# Reading a Nanobody Interface on a Nucleotidyltransferase Domain

The target is a polymerase beta nucleotidyltransferase domain-containing protein from Eubacteriales, and the sequence here may be one domain of it. The binding site combines strands bearing hydrophobic and acidic side chains with neighbouring loops, one of them positively charged.

Target sequence: MEQSIVIKNLANILEQSNISYHFDASTSVFIHGIDFEMDDIDIVFMYSEREKVKEVFKDYKMSLSERVCEIGLEYFFIEVEGQQVHCLFYESSKAINQDEFNKDAEVLLIDGQKMMVQSLEFYLKYSRDKQKLKPRIREYLAQR

Starting nanobody (VHH): EVQLVESGGGLVQAGGSLRLSCVASGIDVDNSILAWYRQPPGNERDWVATIFRELIGYADSVKGRFTVSRDNAKNTLYLQMNSLEPEDTATYYCWDYGNKIWGQGTLVTVSS

Predicted complex (target, then binder):
């Protein structure tokens, strides 16, 4: 299934489940409307949401969880409609509230579907992912 | 096929500096969970540093002396090692968490 459709379906599930999340990394850039070939769909969750996410997506093919304790990261993959989804949990989010978790995210409305998405400004300033996108993002922001 | 190829090892005097490279193929270093490990002669492999996107972690023994970084254009992971001590003598390996792949290693010898 097309990635844009899968993203919309994921957002619907997550919003209906009242899960704290945002689409992140290059997925956030894709959702803002910058066209490129995206690999995985990336979603960051509040760390406290780990078990709820597993329960919500229990009927999907799911990898084992991997922990990278050295950088406070836990992740797993799910397969949704033929797309790989990278579910990321940062231990640093244990110590913050939802407002702080969302401070660099924004609410977008894409074809009537609410989505929590990392801002392009955050991507430009802090992201180490897909640096080639940054000139395109700057051009995009200059024209809106 | 994922490959990791380390280089830049050699002989250096204590107090010196050295920069190691890990050239990757089959992965994007900016979107991979990558690490440096080292194996001192006759010892077990020790974690040195891990990098993923904005997240970086260092072993206590190297904090402030070693810096990990990436270059997207060259698809290369680096380890800048400063203030080297004889205890830093080891074969240094890069590791890809996602594919569970090691490089072949590069030997660093620090003389007193």
């Amino acid at each position: 299934m097309e990635q844009s459709i899968v993203i919309k379906n994921l957002a619907n599930i997550l919003e209906q489940s009242n899960i704290s999340y945002h689409f992140d990394a290059s997925t956030s850039v894709f959702i803002h409307g910058i066209d490129f070939e995206m690999d995985d769909i990336d979603i960051v969750f509040m760390y406290s949401e780990r078990e709820k996410v597993k329960e919500v997506f229990k009927d999907y093919k799911m990898s084992l969880s991997e922990r990278v304790c050295e950088i406070g990261l836990e992740y797993f993959f799910i397969e949704v409609e033929g797309q790989q989804v990278h579910c990321l949990f940062y231990e640093s989010s244990k110590a913050i509230n939802q407002d702080e978790f969302n401070k660099d995210a924004e609410v977008l409305l894409i074809d009537g579907q609410k989505m929590m998405v990392q801002s392009l400004e955050f991507y430009l300033k802090y992201s180490r992912d897909k640096q080639k996108l940054k000139p395109r993002i700057r051009e995009y922001l200059a024209q809106r | 096929e994922v490959q990791l190829v380390e280089s830049g090892g050699g002989l250096v005097q204590a107090g010196g500096s050295l920069r190691l490279s890990c050239v990757a193929s089959g992965i994007d270093v900016d979107n991979s969970i990558l690490a440096w490990y080292r194996q001192p002669p006759g010892n077990e492999r020790d974690w040195v540093a891990t990098i993923f996107r904005e997240l970086i972690g260092y072993a206590d023994s190297v904090k402030g002396r070693f810096t990990v970084s990436r270059d997207n254009a060259k698809n290369t992971l680096y380890l800048q090692m400063n203030s080297l001590e004889p205890e830093d003598t080891a074969t240094y390996y890069c590791w890809d968490y996602g594919n569970k792949i090691w490089g072949q290693g590069t030997l660093v010898t620090v003389s007193s």

Residues are numbered sequentially along each chain, not by an antibody scheme. All structures and outcomes here are computed predictions, with no experimental testing behind them. Each candidate is made from the incumbent, the best design so far, and compared with it.

## The three CDR loops

Problem: Binder I33 in CDR1 rests against target V68, L73 and Y75. In CDR2, R53 forms a salt bridge with target D42, and L55 lies against target I71 and Y90. What does I33→L/R53→S/L55→R do?

Solution: The candidate ranks far lower and is dropped. It cannot be placed reliably on the target. Losing a charge pair while putting a charge into a hydrophobic contact is a plausible cause, but the edits' effects cannot be separated.

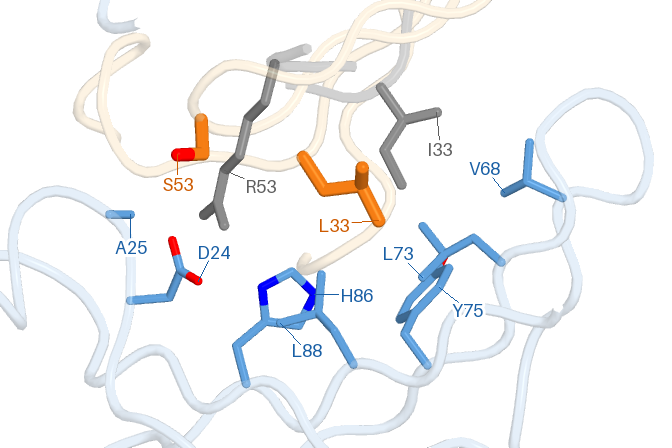
R53→S and I33→L near target D24, V68, L73 and Y75, with old side chains gray, new ones orange and target residues blue. Each close-up shows one of several predicted models, with close polar atoms joined by dashes; only those that persist from model to model count as bonds in the text.

Problem: Binder G98 in CDR3 only grazes target Y75. How does G98→Y fare?

Solution: It is predicted to be severely damaging, so the incumbent stays. No dependable binding arrangement emerges, leaving no contacts to explain the result. Tyrosine adds bulk and restricts the backbone, which this particular design may not accommodate.

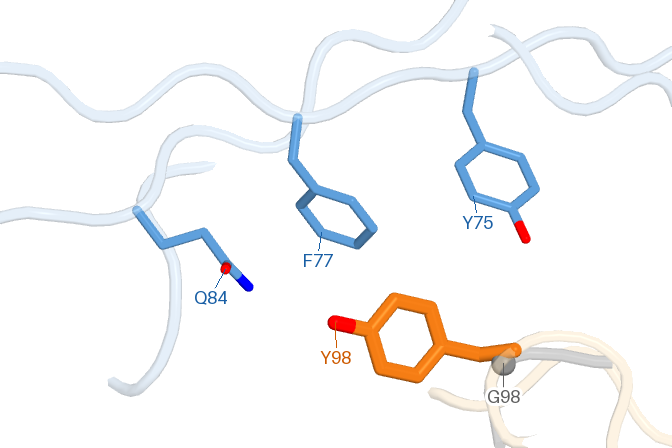
G98→Y laid onto the earlier design's pose, beside target Y75, F77 and Q84.

Problem: Binder N31 in CDR1 brushes target D129. What follows from N31→D?

Solution: The edit is predicted to be tolerated, with no real gain, and is not kept. D31 makes only faint contact with target K130, probably too little for the opposite charges to matter.

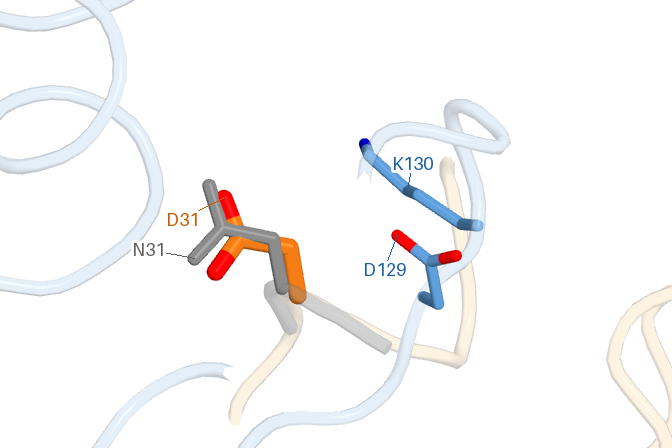
N31→D beside target D129 and K130.

Problem: Binder R53 pairs with the carboxylate of target D42. What is the effect of R53→L?

Solution: The modelled interaction gets much weaker, and arginine stays. The candidate's position on the target is uncertain. Leucine is shorter and uncharged, so the likely cost is the salt bridge, which a hydrophobic side chain cannot supply.

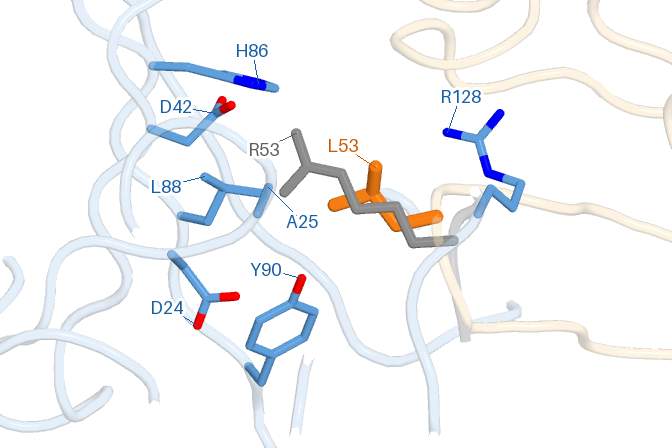
R53→L among target D24, D42, H86, L88 and Y90.

Problem: Binder E54 in CDR2 skims target Y126, S127 and R128. Where does E54→W rank?

Solution: It ranks about level with the incumbent, which remains in place. W54 settles against target Y90, F122 and Y126. Aromatic rings generally suit one another, yet these added contacts bring no predicted benefit, for reasons that are unclear.

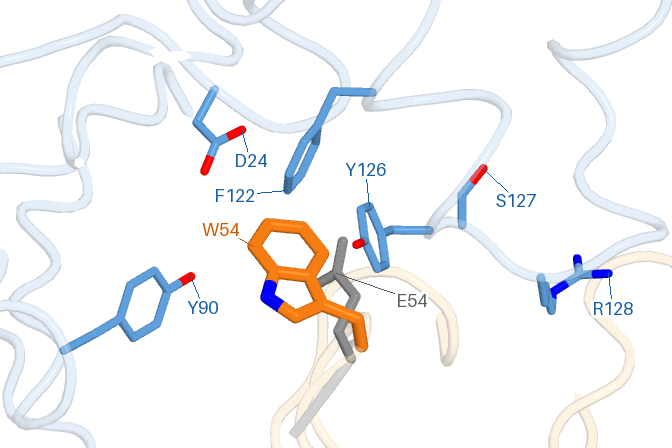
E54→W with target Y90, F122, Y126 and R128.

Problem: Binder D30 lies against target R128, and binder R53 pairs with target D42. In CDR3, Y97 contacts target V68 and hydrogen-bonds to target E70. What happens with D30→Q/R53→Y/Y97→W?

Solution: The combination is predicted to diminish binding greatly and is discarded. Its contacts cannot be assigned with confidence. It removes two charges that complement the target, along with the hydroxyl of Y97, and any of these losses could contribute.

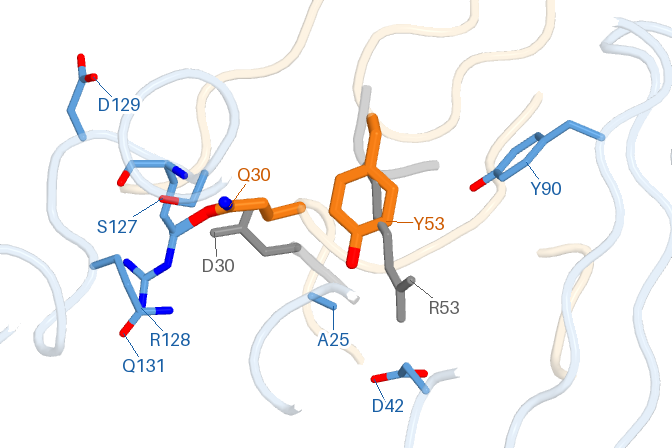
R53→Y and D30→Q near target D42, Y90, R128 and D129.

## Around the target's hydrophobic patch

Problem: Binder N31 lightly touches target D129, binder L55 sits against target I71 and Y90, and binder I56 just reaches that same I71. How does N31→G/L55→M/I56→L compare?

Solution: It ranks far below the incumbent, and none of its edits is kept. No trustworthy pose is found. Glycine may loosen CDR1 while the other edits reshape CDR2, but no individual cause can be identified.

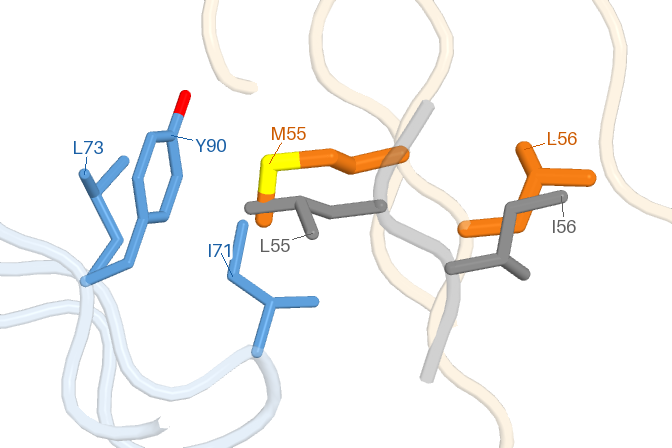
L55→M and I56→L beside target I71, L73 and Y90.

Problem: What does L55→M do alone, at the binder position that contacts target I71 and Y90?

Solution: It is predicted to weaken binding, though less than the triple edit, and leucine stays. M55 meets the same two residues, so contacts alone do not explain the drop. Branched leucine may fit more snugly than flexible methionine. The comparison also suggests that N31→G, I56→L or both added to the previous loss.

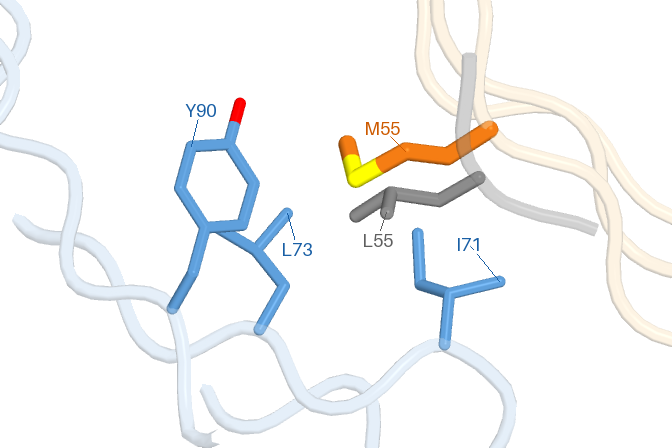
L55→M with target I71, L73 and Y90.

Problem: Binder I33 touches target V68, L73 and Y75. What comes of I33→V, which removes one carbon?

Solution: This candidate ranks higher and becomes the incumbent. V33 keeps target V68 and Y75 but gives up L73, and binder framework residue R70 loses its contact with target R128. Fewer contacts do not explain a gain. Perhaps the smaller hydrophobic side chain lets the surrounding loops sit more comfortably.

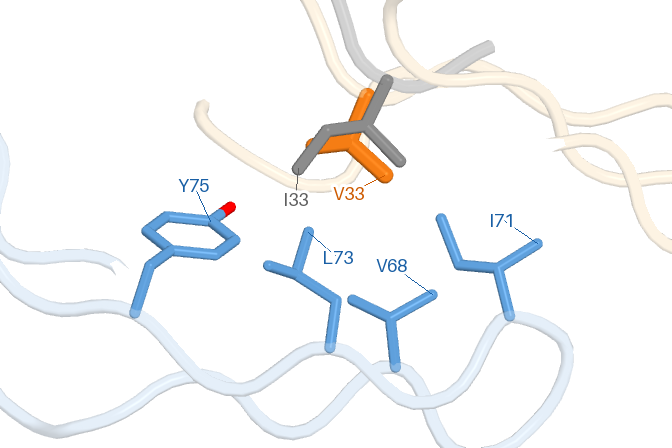
I33→V among target V68, I71, L73 and Y75.

## The target's strands and basic loop

Problem: In the V33 incumbent, binder R53 still forms its salt bridge with target D42. What does R53→K do?

Solution: The edit is predicted to weaken binding sharply and is not adopted. K53 nevertheless keeps the salt bridge, and binder N31 gains a hydrogen bond to target D40, so the contacts do not account for the loss. Positive charge alone seems insufficient. Arginine's longer reach and flat guanidinium group, which can engage both oxygens of a carboxylate, may be what matters.

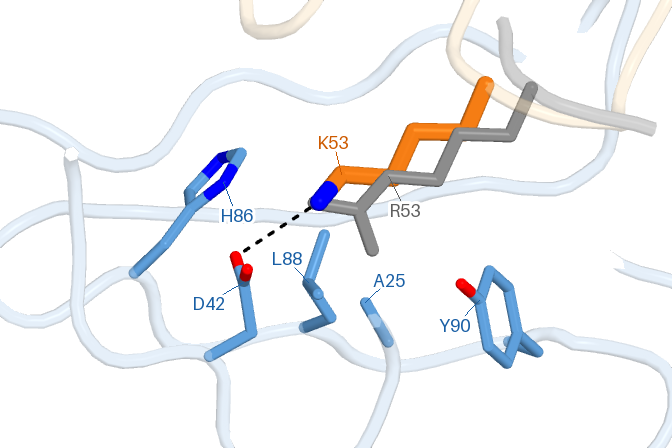
R53→K near target A25, D42, H86, L88 and Y90.

Problem: Binder N31 now has no consistent target partner, while binder I56 and G98 only graze target I71 and Y75, respectively. How does N31→D/I56→V/G98→Y fare?

Solution: It is predicted to boost binding, and all three edits join V33 in the new incumbent. Y98 nestles against target Y75, F77 and H86 and hydrogen-bonds to H86. D31 forms a salt bridge with target K130, although it also lies near the like charge of target D42. V56 still scarcely reaches target I71.

Elsewhere, binder D28 gains a salt bridge with target K130, binder W47 and T50 gain hydrogen bonds to target E70, and binder V33 loses target Y75. A ring among rings and acids beside a lysine plausibly help, but no single edit can take the credit. In the starting design, N31→D alone was neutral and G98→Y alone ranked far lower, so their effects appear to depend on the accompanying residues, possibly including V33.

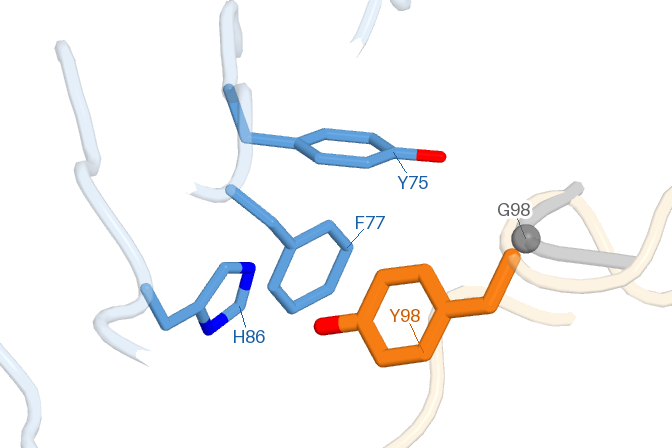
G98→Y with target Y75, F77 and H86.

Problem: Binder R53 remains paired with target D42 in this incumbent. What is the result of R53→Y?

Solution: The modelled interaction gets weaker, so R53 is retained. Y53 makes only glancing contact with target A25 and Y90, and the salt bridge is gone. Binder D31 is no longer close to target D42, but any relief from repulsion apparently fails to cover the loss.

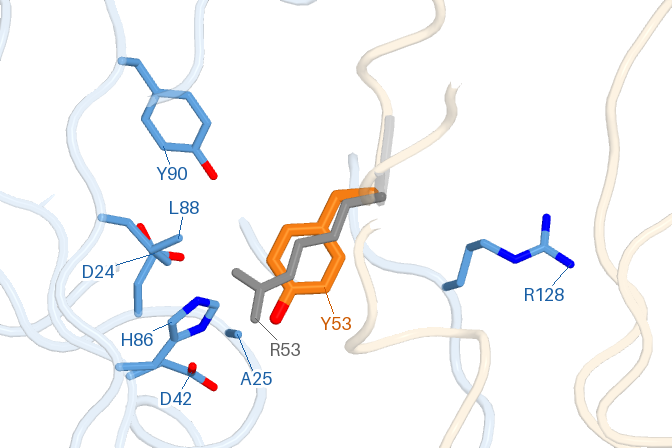
R53→Y among target A25, D42, L88 and Y90.

Problem: Binder D28 forms a salt bridge with target K130. Binder D30 forms one with target R128 and also touches K130, while binder V56 brushes target I71. Where does D28→S/D30→F/V56→D rank?

Solution: It ranks lower, leaving the incumbent unchanged. S28 touches and hydrogen-bonds to target K130, F30 leans on target R128, and D56 hardly contacts target I71. Trading two salt bridges for neutral contacts is the likely cost, though an effect of D56 cannot be excluded.

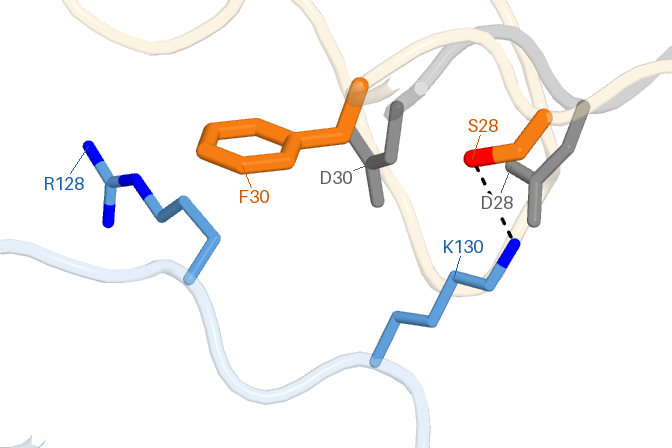
D30→F and D28→S beside target R128 and K130.

## Around target E70 and I71

Problem: Binder T50 contacts target E70 and I71, binder Y97 contacts target V68, and both hydrogen-bond to E70. Binder Y98 lies against target Y75, F77 and H86, with a hydrogen bond to the histidine. What does T50→N/Y97→V/Y98→I do?

Solution: These edits are predicted to be highly damaging and are not carried forward. The candidate finds no convincing placement. Valine and isoleucine lack tyrosine's ring and hydroxyl, so lost packing and hydrogen bonds are likely factors, while the share due to N50 is unknown.

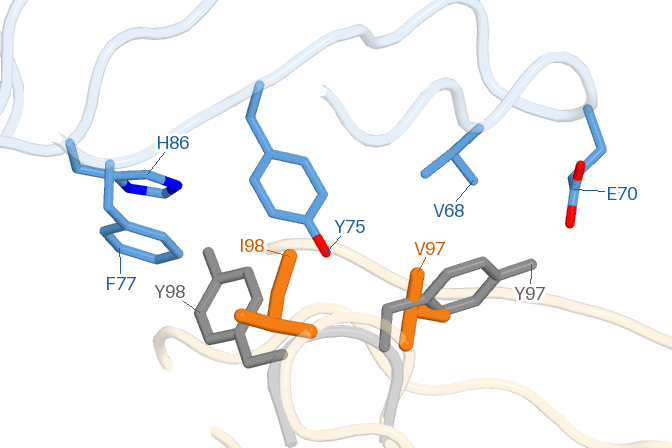
Y98→I and Y97→V laid onto the earlier design's pose, with target V68, E70, Y75, F77 and H86.

Problem: Binder D28 pairs with target K130, binder L55 rests on target I71 and Y90, and binder G57 skims target E70 and I71. What follows from D28→Q/L55→P/G57→L?

Solution: Predicted binding falls steeply, and the incumbent stands. No reliable pose is available to interpret. Glutamine removes a charge, while adding proline and replacing glycine could distort the CDR2 backbone, but these remain possibilities.

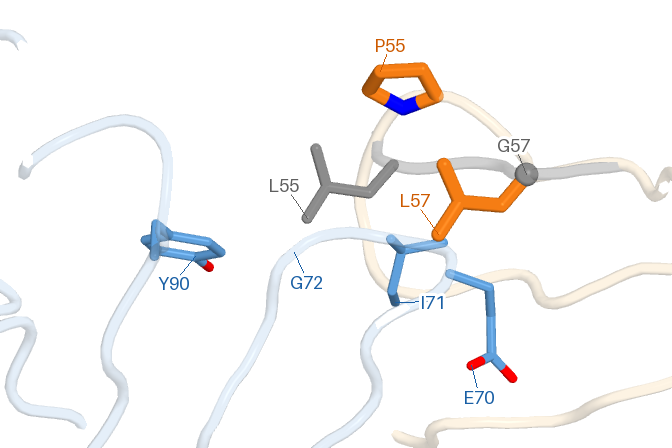
L55→P and G57→L laid onto the earlier design's pose, near target E70, I71, G72 and Y90.

## The whole interface

The best design overall carries N31→D/I33→V/I56→V/G98→Y. It ranks far higher than the start, and its interface is predicted with moderate confidence.

Final sequence: EVQLVESGGGLVQAGGSLRLSCVASGIDVDDSVLAWYRQPPGNERDWVATIFRELVGYADSVKGRFTVSRDNAKNTLYLQMNSLEPEDTATYYCWDYYNKIWGQGTLVTVSS

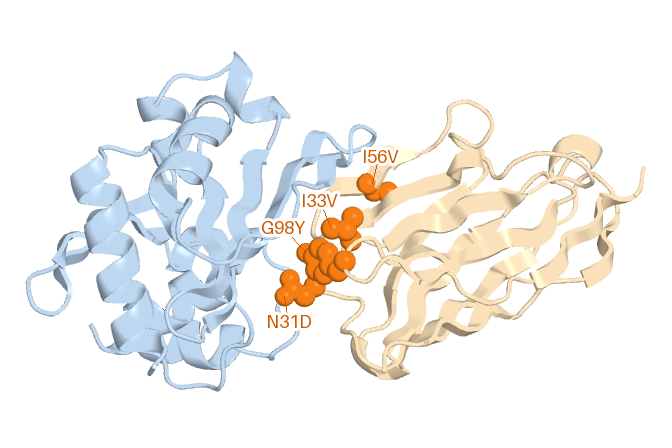
The final complex, with the target pale blue, the binder pale orange and the side chains that differ from the start as orange spheres.

The predictions favor a binder with hydrophobic contacts bordered by matching charges. Binder V33 meets target V68, binder F52 covers target L73, H86 and L88, and binder L55 meets target I71 and Y90. Valine is preferred to isoleucine at 33, and leucine to methionine at 55. Binder Y98 suits target Y75, F77 and H86, but is favored only in the design that also has D31, V33 and V56.

Among charged residues, the clearest preference is arginine at binder position 53, facing target D42. Binder aspartates at 28, 30 and 31 complement target R128 and K130. Binder W47, T50 and Y97 supply hydrogen bonds to target E70, and binder K100 pairs with target E66, although no candidate isolates their contributions.

The predictions argue against replacing R53, even with lysine. Less directly, combined edits warn against neutralizing the CDR1 acids, exchanging the CDR3 tyrosines for aliphatic residues, or putting arginine or proline at binder position 55. They also give no reason to add bulk merely for extra contacts, as W54 illustrates.